# Editing a minibinder against archaeal DNA polymerase subunit beta

The target was DNA polymerase subunit beta from Archaea, or possibly one domain of it.

Target sequence: MVRRETLRKNFAFLEDRVLGILLYGSRVHESITSRSDNDICIVIGRRDPSLMQEIYEAVWRTIDVRGLNLDVKVFEELPLHIQVSIIHHHELLLSKNTSDLYEYFYMYRKRWKDQKHRQKLSKEEKQRLLRK

Starting binder: QSPAEQVFALFFAAQPIYEQLLPRLAGDPEAVRRLHRAFDRVYRALSRLLYAALEAELRRRRRRRR

This is the structural model for those sequences.
Amino acid sequence: MVRRETLRKNFAFLEDRVLGILLYGSRVHESITSRSDNDICIVIGRRDPSLMQEIYEAVWRTIDVRGLNLDVKVFEELPLHIQVSIIHHHELLLSKNTSDLYEYFYMYRKRWKDQKHRQKLSKEEKQRLLRK
Amino acid sequence: QSPAEQVFALFFAAQPIYEQLLPRLAGDPEAVRRLHRAFDRVYRALSRLLYAALEAELRRRRRRRR
């Protein structure tokens, strides 16, 4: 298991280019058993394919991803239910401005609340139709 | 423009499709499980394409460097 300080040092070169870098998955939720993968999520702060490509390339060029057993994902490529899971269950490794990061997360939590509300309405409509 | 950028666009296109379909299926747990499995397969395939595109770009840059 890679120490958090080692992770911070390896990813420090990105701190000024992204909103945040998170540890998530089994390292955050497993209190008893370690996992083989270190799940890293890089939060860029916007859906910009060119920047997302640059970030991935910089990571692969700079960090020994295989040697450190890292699984690196960019937050903006993930589906909403995974994004929300990461928002709820993460450890912050690096962020230059945590207020901006958590404000950005709030937009995703709001979108998920709207999604859950739509699911509730759809269930209620189906129940109504089945009674009639 | 680049192959990797095209794959990111596919990730972005898949997101609203999932979000639009899920409420329609929310009353049927089996349909929801099938949706999640289908989208999990889609996202894994897109990840493989992304990594292949990134590797190809890095190989092209090495060949162009002289």

Nothing was measured in the laboratory: all structures and outcomes here were computed predictions.

## The two ends of helix 1

Round 1 tested Ala4→Val in the binder's first helix. Against the starting design, which served as the current lead, the variant lost heavily on predicted affinity. Valine lay against target Gln53 as alanine had, but binder Ser2 lost its hydrogen bond to that glutamine, and binder Glu5 and Phe8 left target Pro49. New packing farther along the helix did not compensate. Valine is bulkier than alanine and less suited to a helix, so it may have unseated this end.

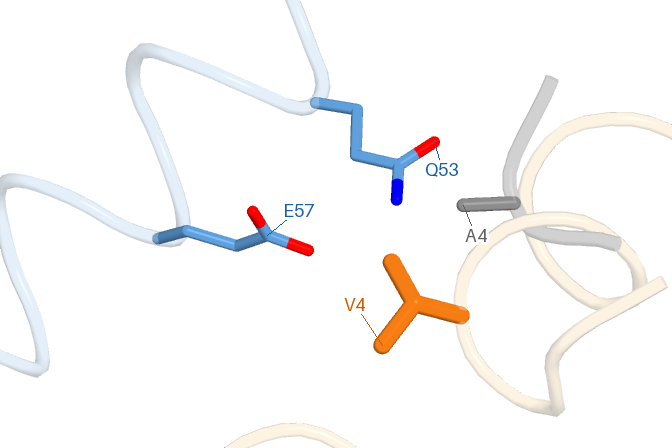
Ala4→Val, with the old side chain in gray, the new one in orange, and target Gln53 and Glu57 in blue. These views use one predicted model apiece and draw its polar contacts as dashes; the description keeps to bonds found in a majority of the models.

Round 2 made Gly27→Gln in the loop after helix 1. Predicted affinity for the variant went down sharply. Glycine had only grazed target Lys123, yet with glutamine the binder could not be placed reliably on the target. So slight a contact did not explain the loss; the loop may have needed backbone angles that glycine adopts most easily.

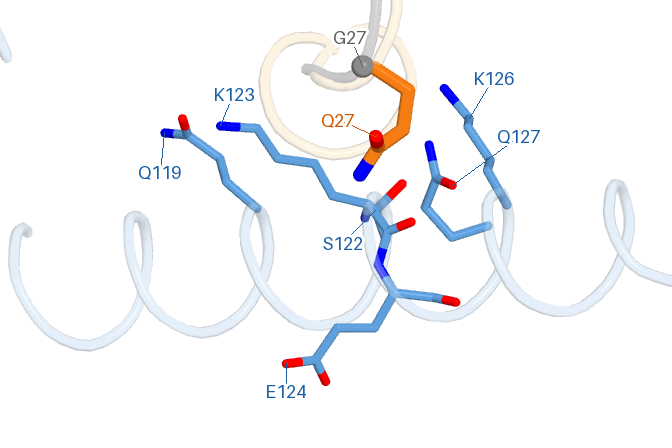
Gly27→Gln laid onto the earlier design's pose, near target Gln119, Ser122, Lys123 and Lys126.

## The middle of the interface

Round 3 combined Glu19→Trp + Tyr43→Trp, one edit in each helix. In predicted binding, the advantage lay with the current lead by a wide margin. Binder Glu19 had touched target Leu80, formed a salt bridge with target Arg111 and made a backbone hydrogen bond to target Gln115. Tryptophan merely rested against the leucine and arginine. At binder position 43, the larger ring left target Leu78 and Pro79 for target Glu77, hydrogen-bonding to its backbone. The whole binder shifted, and the cost of the missing charge pair could not be separated from that of the added bulk.

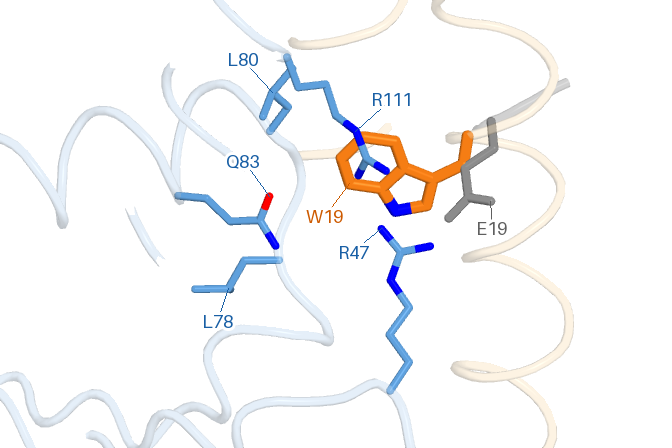
Glu19→Trp near target Leu80, Gln83 and Arg111, with the old binder laid onto the new pose.

Round 4 tested Ser2→His + Tyr43→Ile. With these edits installed, the design was predicted to be a far inferior binder. Binder Ser2, just before helix 1, had hydrogen-bonded to target Gln53, while binder Tyr43 had covered target Leu78 and Pro79. No dependable binding arrangement emerged for the variant. Histidine may have been too large to replace serine, or isoleucine too short to replace a flat ring.

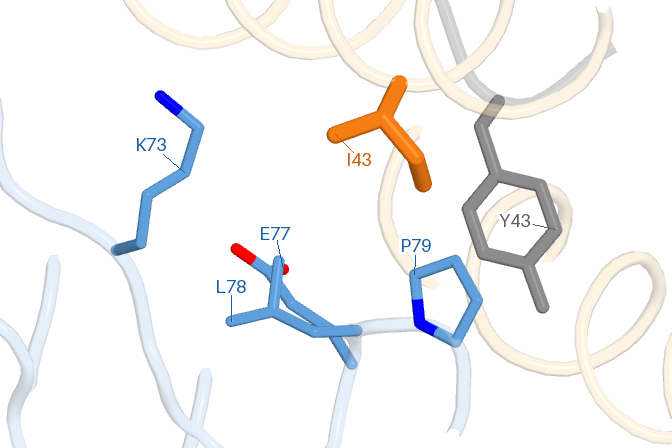
Tyr43→Ile beside target Lys73, Glu77, Leu78 and Pro79.

## Along the target helix from Pro49 to Arg61

Round 5 made Leu54→Phe in binder helix 2. For this edit, computed binding to the target was much lower. Leucine had nestled against target Tyr56 and Trp60, whereas the phenylalanine variant had no well-defined position on the target. An aromatic surface can welcome another ring, but here the shape and flexibility of leucine probably fitted better.

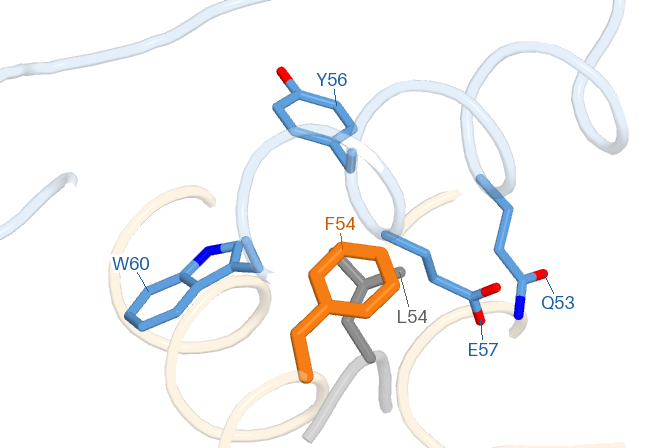
Leu54→Phe with target Gln53, Tyr56, Glu57 and Trp60.

Round 6 tested Glu5→Phe in binder helix 1. With this edit, the modelled association seemed to deteriorate greatly. Glutamate had lain against target Pro49 and Ser50; phenylalanine kept the proline but traded the serine for target Gln53. Binder Ala4 lost its own contact with that glutamine, and binder Phe8 left the proline. As in round 1, binder Gln15 and Tyr18 gained packing, suggesting that bulk near the helix's start had altered how the whole helix sat.

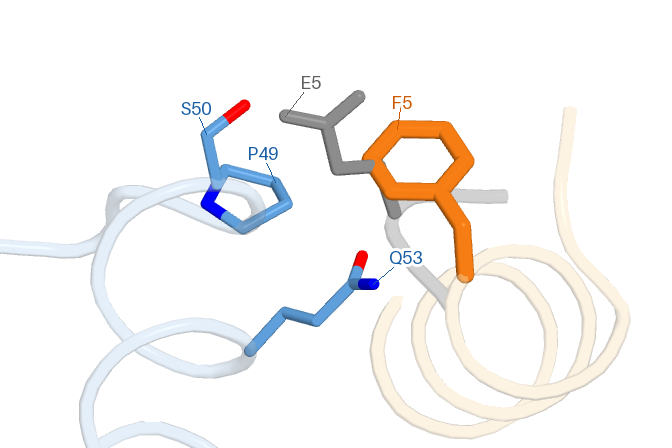
Glu5→Phe beside target Pro49, Ser50 and Gln53.

Round 7 combined Arg24→Glu + Arg61→Gln, late in binder helices 1 and 2 respectively. Against the current lead, the variant won on predicted affinity. Binder Arg61 had formed a salt bridge with target Glu57 but had also sat near the positive charge of the target's own Arg61. Neutral glutamine gave up the bridge and hydrogen-bonded to that arginine instead. Binder position 24 kept its backbone hydrogen bond to target Lys126, and a negative side chain may have suited that lysine's neighborhood. Reduced repulsion was a plausible explanation at either site, though neither edit was tested alone. Both were carried forward in the new lead.

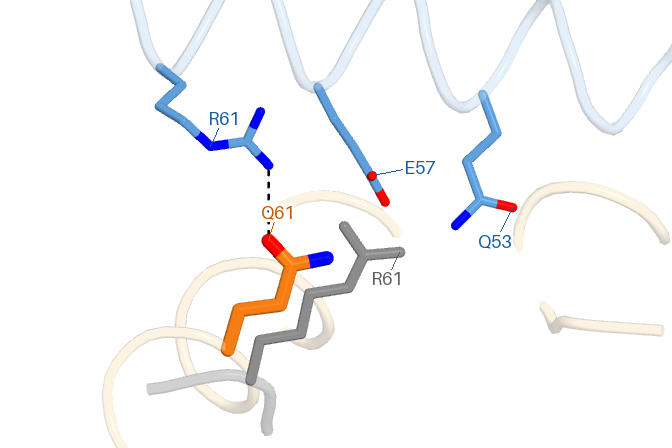
Binder Arg61→Gln with target Gln53, Glu57 and Arg61.

Round 8 tested Glu5→Leu + Leu50→Gln. Predicted affinity for the variant fell steeply. In the current lead, binder Glu5 had touched target Pro49 and hydrogen-bonded to target Ser50, while binder Leu50 in helix 2 had leaned on target Tyr56. The variant's placement was too uncertain to show new contacts. Leucine's side chain cannot form hydrogen bonds, and glutamine offers a ring less hydrophobic surface, so either edit could have been responsible.

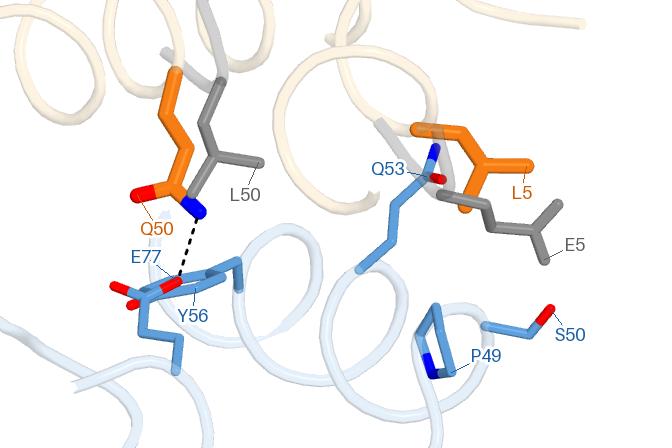
Glu5→Leu + Leu50→Gln with target Pro49, Ser50, Gln53 and Tyr56.

Round 9 paired Phe12→Gln + Glu24→Pro, both in helix 1. Compared on predicted binding, the current lead held a large advantage. Binder Phe12 had packed against target Arg47, Pro49 and Met52, with a backbone hydrogen bond to the arginine, and the backbone of binder Glu24 had bonded to target Lys126. The variant found no convincing seat on the target. Removing the broad ring probably cost packing, and proline, which lacks a backbone amide hydrogen, may have distorted the helix end.

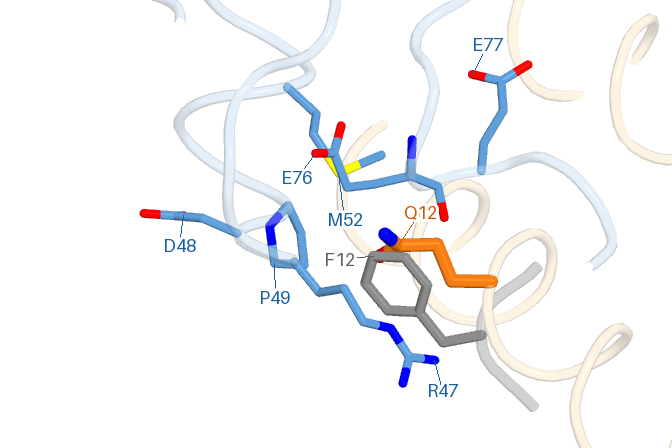
Phe12→Gln laid onto the earlier design's pose, near target Arg47, Pro49, Met52 and Glu76.

## Around target Tyr56, Trp60 and Glu77

Round 10 made Tyr43→Trp + Leu54→Ser in helix 2. With both installed, the design was expected to be a much poorer binder. The original side chains had met target Leu78 and Pro79, and target Tyr56 and Trp60, respectively; where their replacements lay could not be established. Small, polar serine would have covered little of the target's rings, although the bulky new tryptophan may have shared the blame.

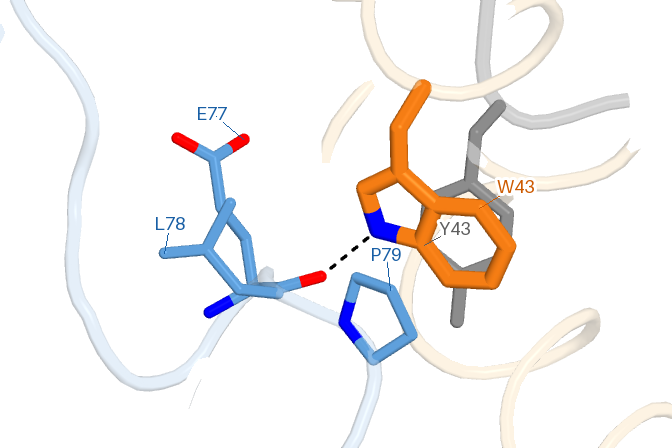
Tyr43→Trp beside target Glu77, Leu78 and Pro79.

Round 11 combined Phe8→Leu + Leu58→Gln. For this pair, predicted binding to the target was far lower. Binder Phe8 had spanned target Pro49, Met52, Gln53 and Tyr56, and leucine no longer reached the proline. In helix 2, binder position 58 exchanged packing against target Glu57 and Trp60 for a hydrogen bond to the tryptophan's backbone. Binder Ala4 and Glu5 also lost contacts. New ones appeared, including a hydrogen bond from binder Tyr51 to target Asp71, but apparently could not replace the lost packing.

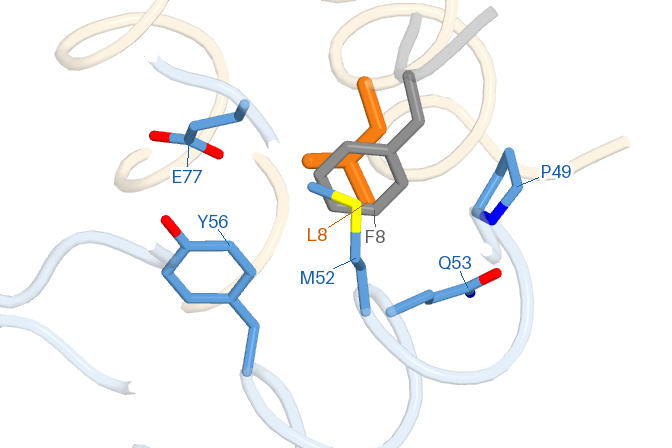
Phe8→Leu among target Pro49, Met52, Gln53 and Tyr56.

Round 12 tested Ser47→Arg in binder helix 2. With this edit, the modelled association seemed to improve. Serine had scarcely reached target Lys73. The much longer arginine formed a salt bridge with target Glu77, hydrogen-bonded to target Tyr56 and lay against the lysine. These gains apparently outweighed both the lysine's like charge and the loss of hydrogen bonds from binder Glu5 to target Ser50 and from binder Tyr51 to target Lys73. The edit joined those of round 7 in the current lead.

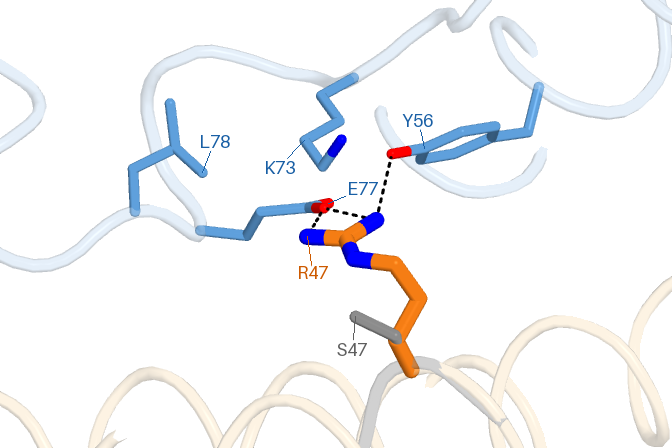
Ser47→Arg with target Tyr56, Lys73, Glu77 and Leu78.

Round 13 paired Ser2→Thr + Tyr43→Phe. Against the current lead, the variant lost by a wide margin on predicted affinity. Threonine preserved the hydrogen bond to target Gln53. Phenylalanine stayed on target Pro79 but left target Leu78, which binder Gln15 now packed against, and binder Arg47 lost its hydrogen bond to target Tyr56. The binder tyrosine's hydroxyl may have helped position helix 2, but an effect of threonine's extra methyl group could not be excluded.

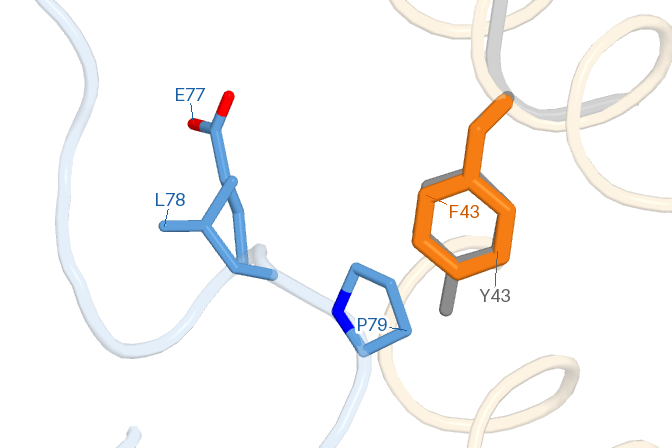
Tyr43→Phe beside target Glu77, Leu78 and Pro79.

Round 14 tested Phe8→Leu alone. Predicted affinity for the variant went down. Leucine retained target Pro49, Met52 and Gln53 but lost target Tyr56, as did the hydrogen bond from binder Arg47. New contacts from binder Phe12 and Tyr51 did not make up the difference. The aromatic ring probably supplied reach that leucine lacked. The decline was smaller than in round 11, hinting that Leu58→Gln had added harm there, although the two rounds began from different leads.

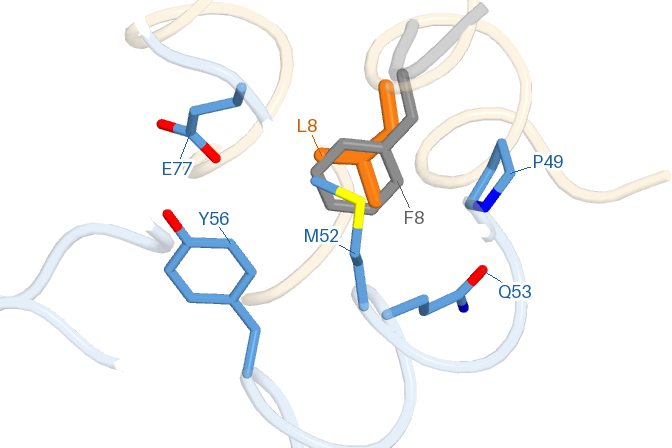
Phe8→Leu with target Pro49, Met52, Gln53, Tyr56 and Glu77.

## The target surface facing the second half of helix 1

Round 15 combined Leu22→Arg + Gln61→Lys. In predicted binding, the advantage went to the current lead. Binder Leu22 had rested on target Gln119; arginine hydrogen-bonded to it and reached target Trp112 and Gln115. Nearby, however, binder Pro23 lost its backbone hydrogen bond to target Ser122, and binder Ala26 left target Lys123. In helix 2, lysine restored the salt bridge to target Glu57 but gave up the hydrogen bond to target Arg61. Both edits added positive charge near basic stretches of the target, a possible reason for the decline.

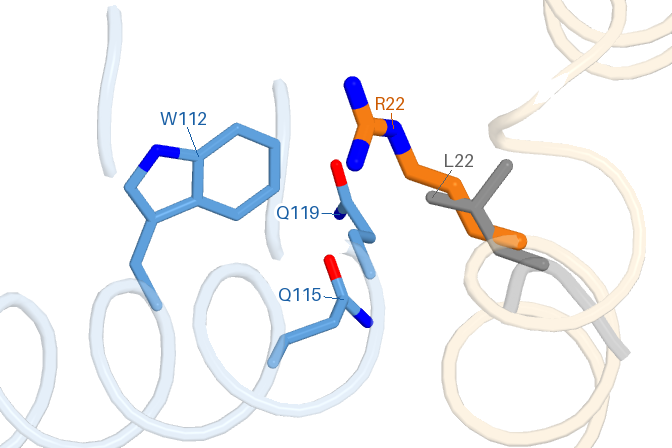
Leu22→Arg beside target Trp112, Gln115 and Gln119.

Round 16 made Gln15→Lys in binder helix 1. With this edit installed, the design was predicted to be a far inferior binder. Glutamine had hydrogen-bonded to target Arg47 and to the backbone of target Glu76 and Leu78, and no trustworthy complex emerged with lysine. An amide can both donate and accept hydrogen bonds, whereas charged lysine only donates and would probably have been repelled by the target's arginine.

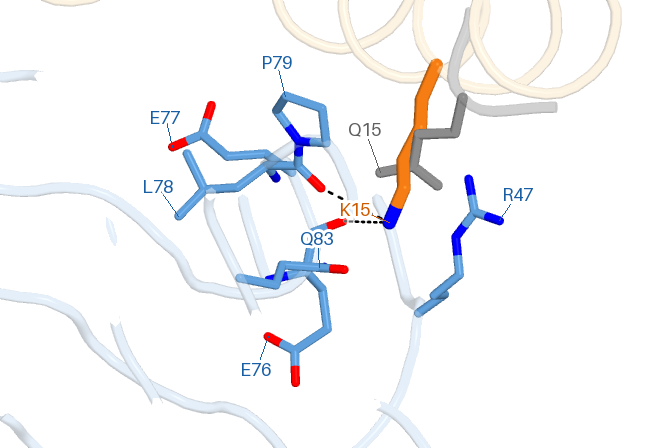
Gln15→Lys among target Arg47, Glu76, Glu77 and Leu78.

## The whole interface

The best design carried Arg24→Glu + Ser47→Arg + Arg61→Gln. It was predicted to bind far better than the starting design, and its interface was modelled with confidence.

Final binder: QSPAEQVFALFFAAQPIYEQLLPELAGDPEAVRRLHRAFDRVYRALRRLLYAALEAELRRQRRRRR

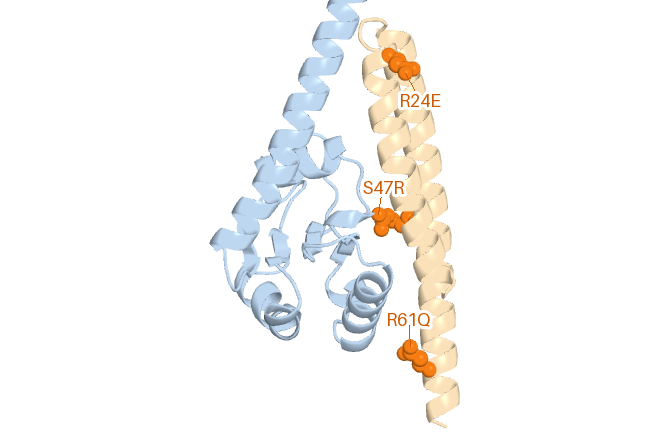
The final complex, with the target in pale blue, the binder in pale orange and the side chains that differ from the start as orange spheres.

The predictions favored a binder with a closely fitted hydrophobic face: phenylalanines at positions 8 and 12 against target Pro49 and Met52, leucines at 50, 54 and 58 along target Tyr56 and Trp60, and tyrosine at 43 on target Leu78 and Pro79. Single edits supported binder Phe8 and Leu54, while the others were changed only in pairs.

Around that face, they favored polar side chains matched to their neighbors. On the binder, these were an amide at 15 for the target's backbone and a long arginine at 47 for target Glu77 and Tyr56. Less certainly, they included glutamates at 19 and 24 near target Arg111 and Lys126, and neutral glutamine at 61 opposite target Arg61. The changes to avoid in the binder were added bulk at 4, 5 or 54, loss of the ring at 8, replacement of the loop glycine at 27, and positive charge at 15 and perhaps at 22 or 61.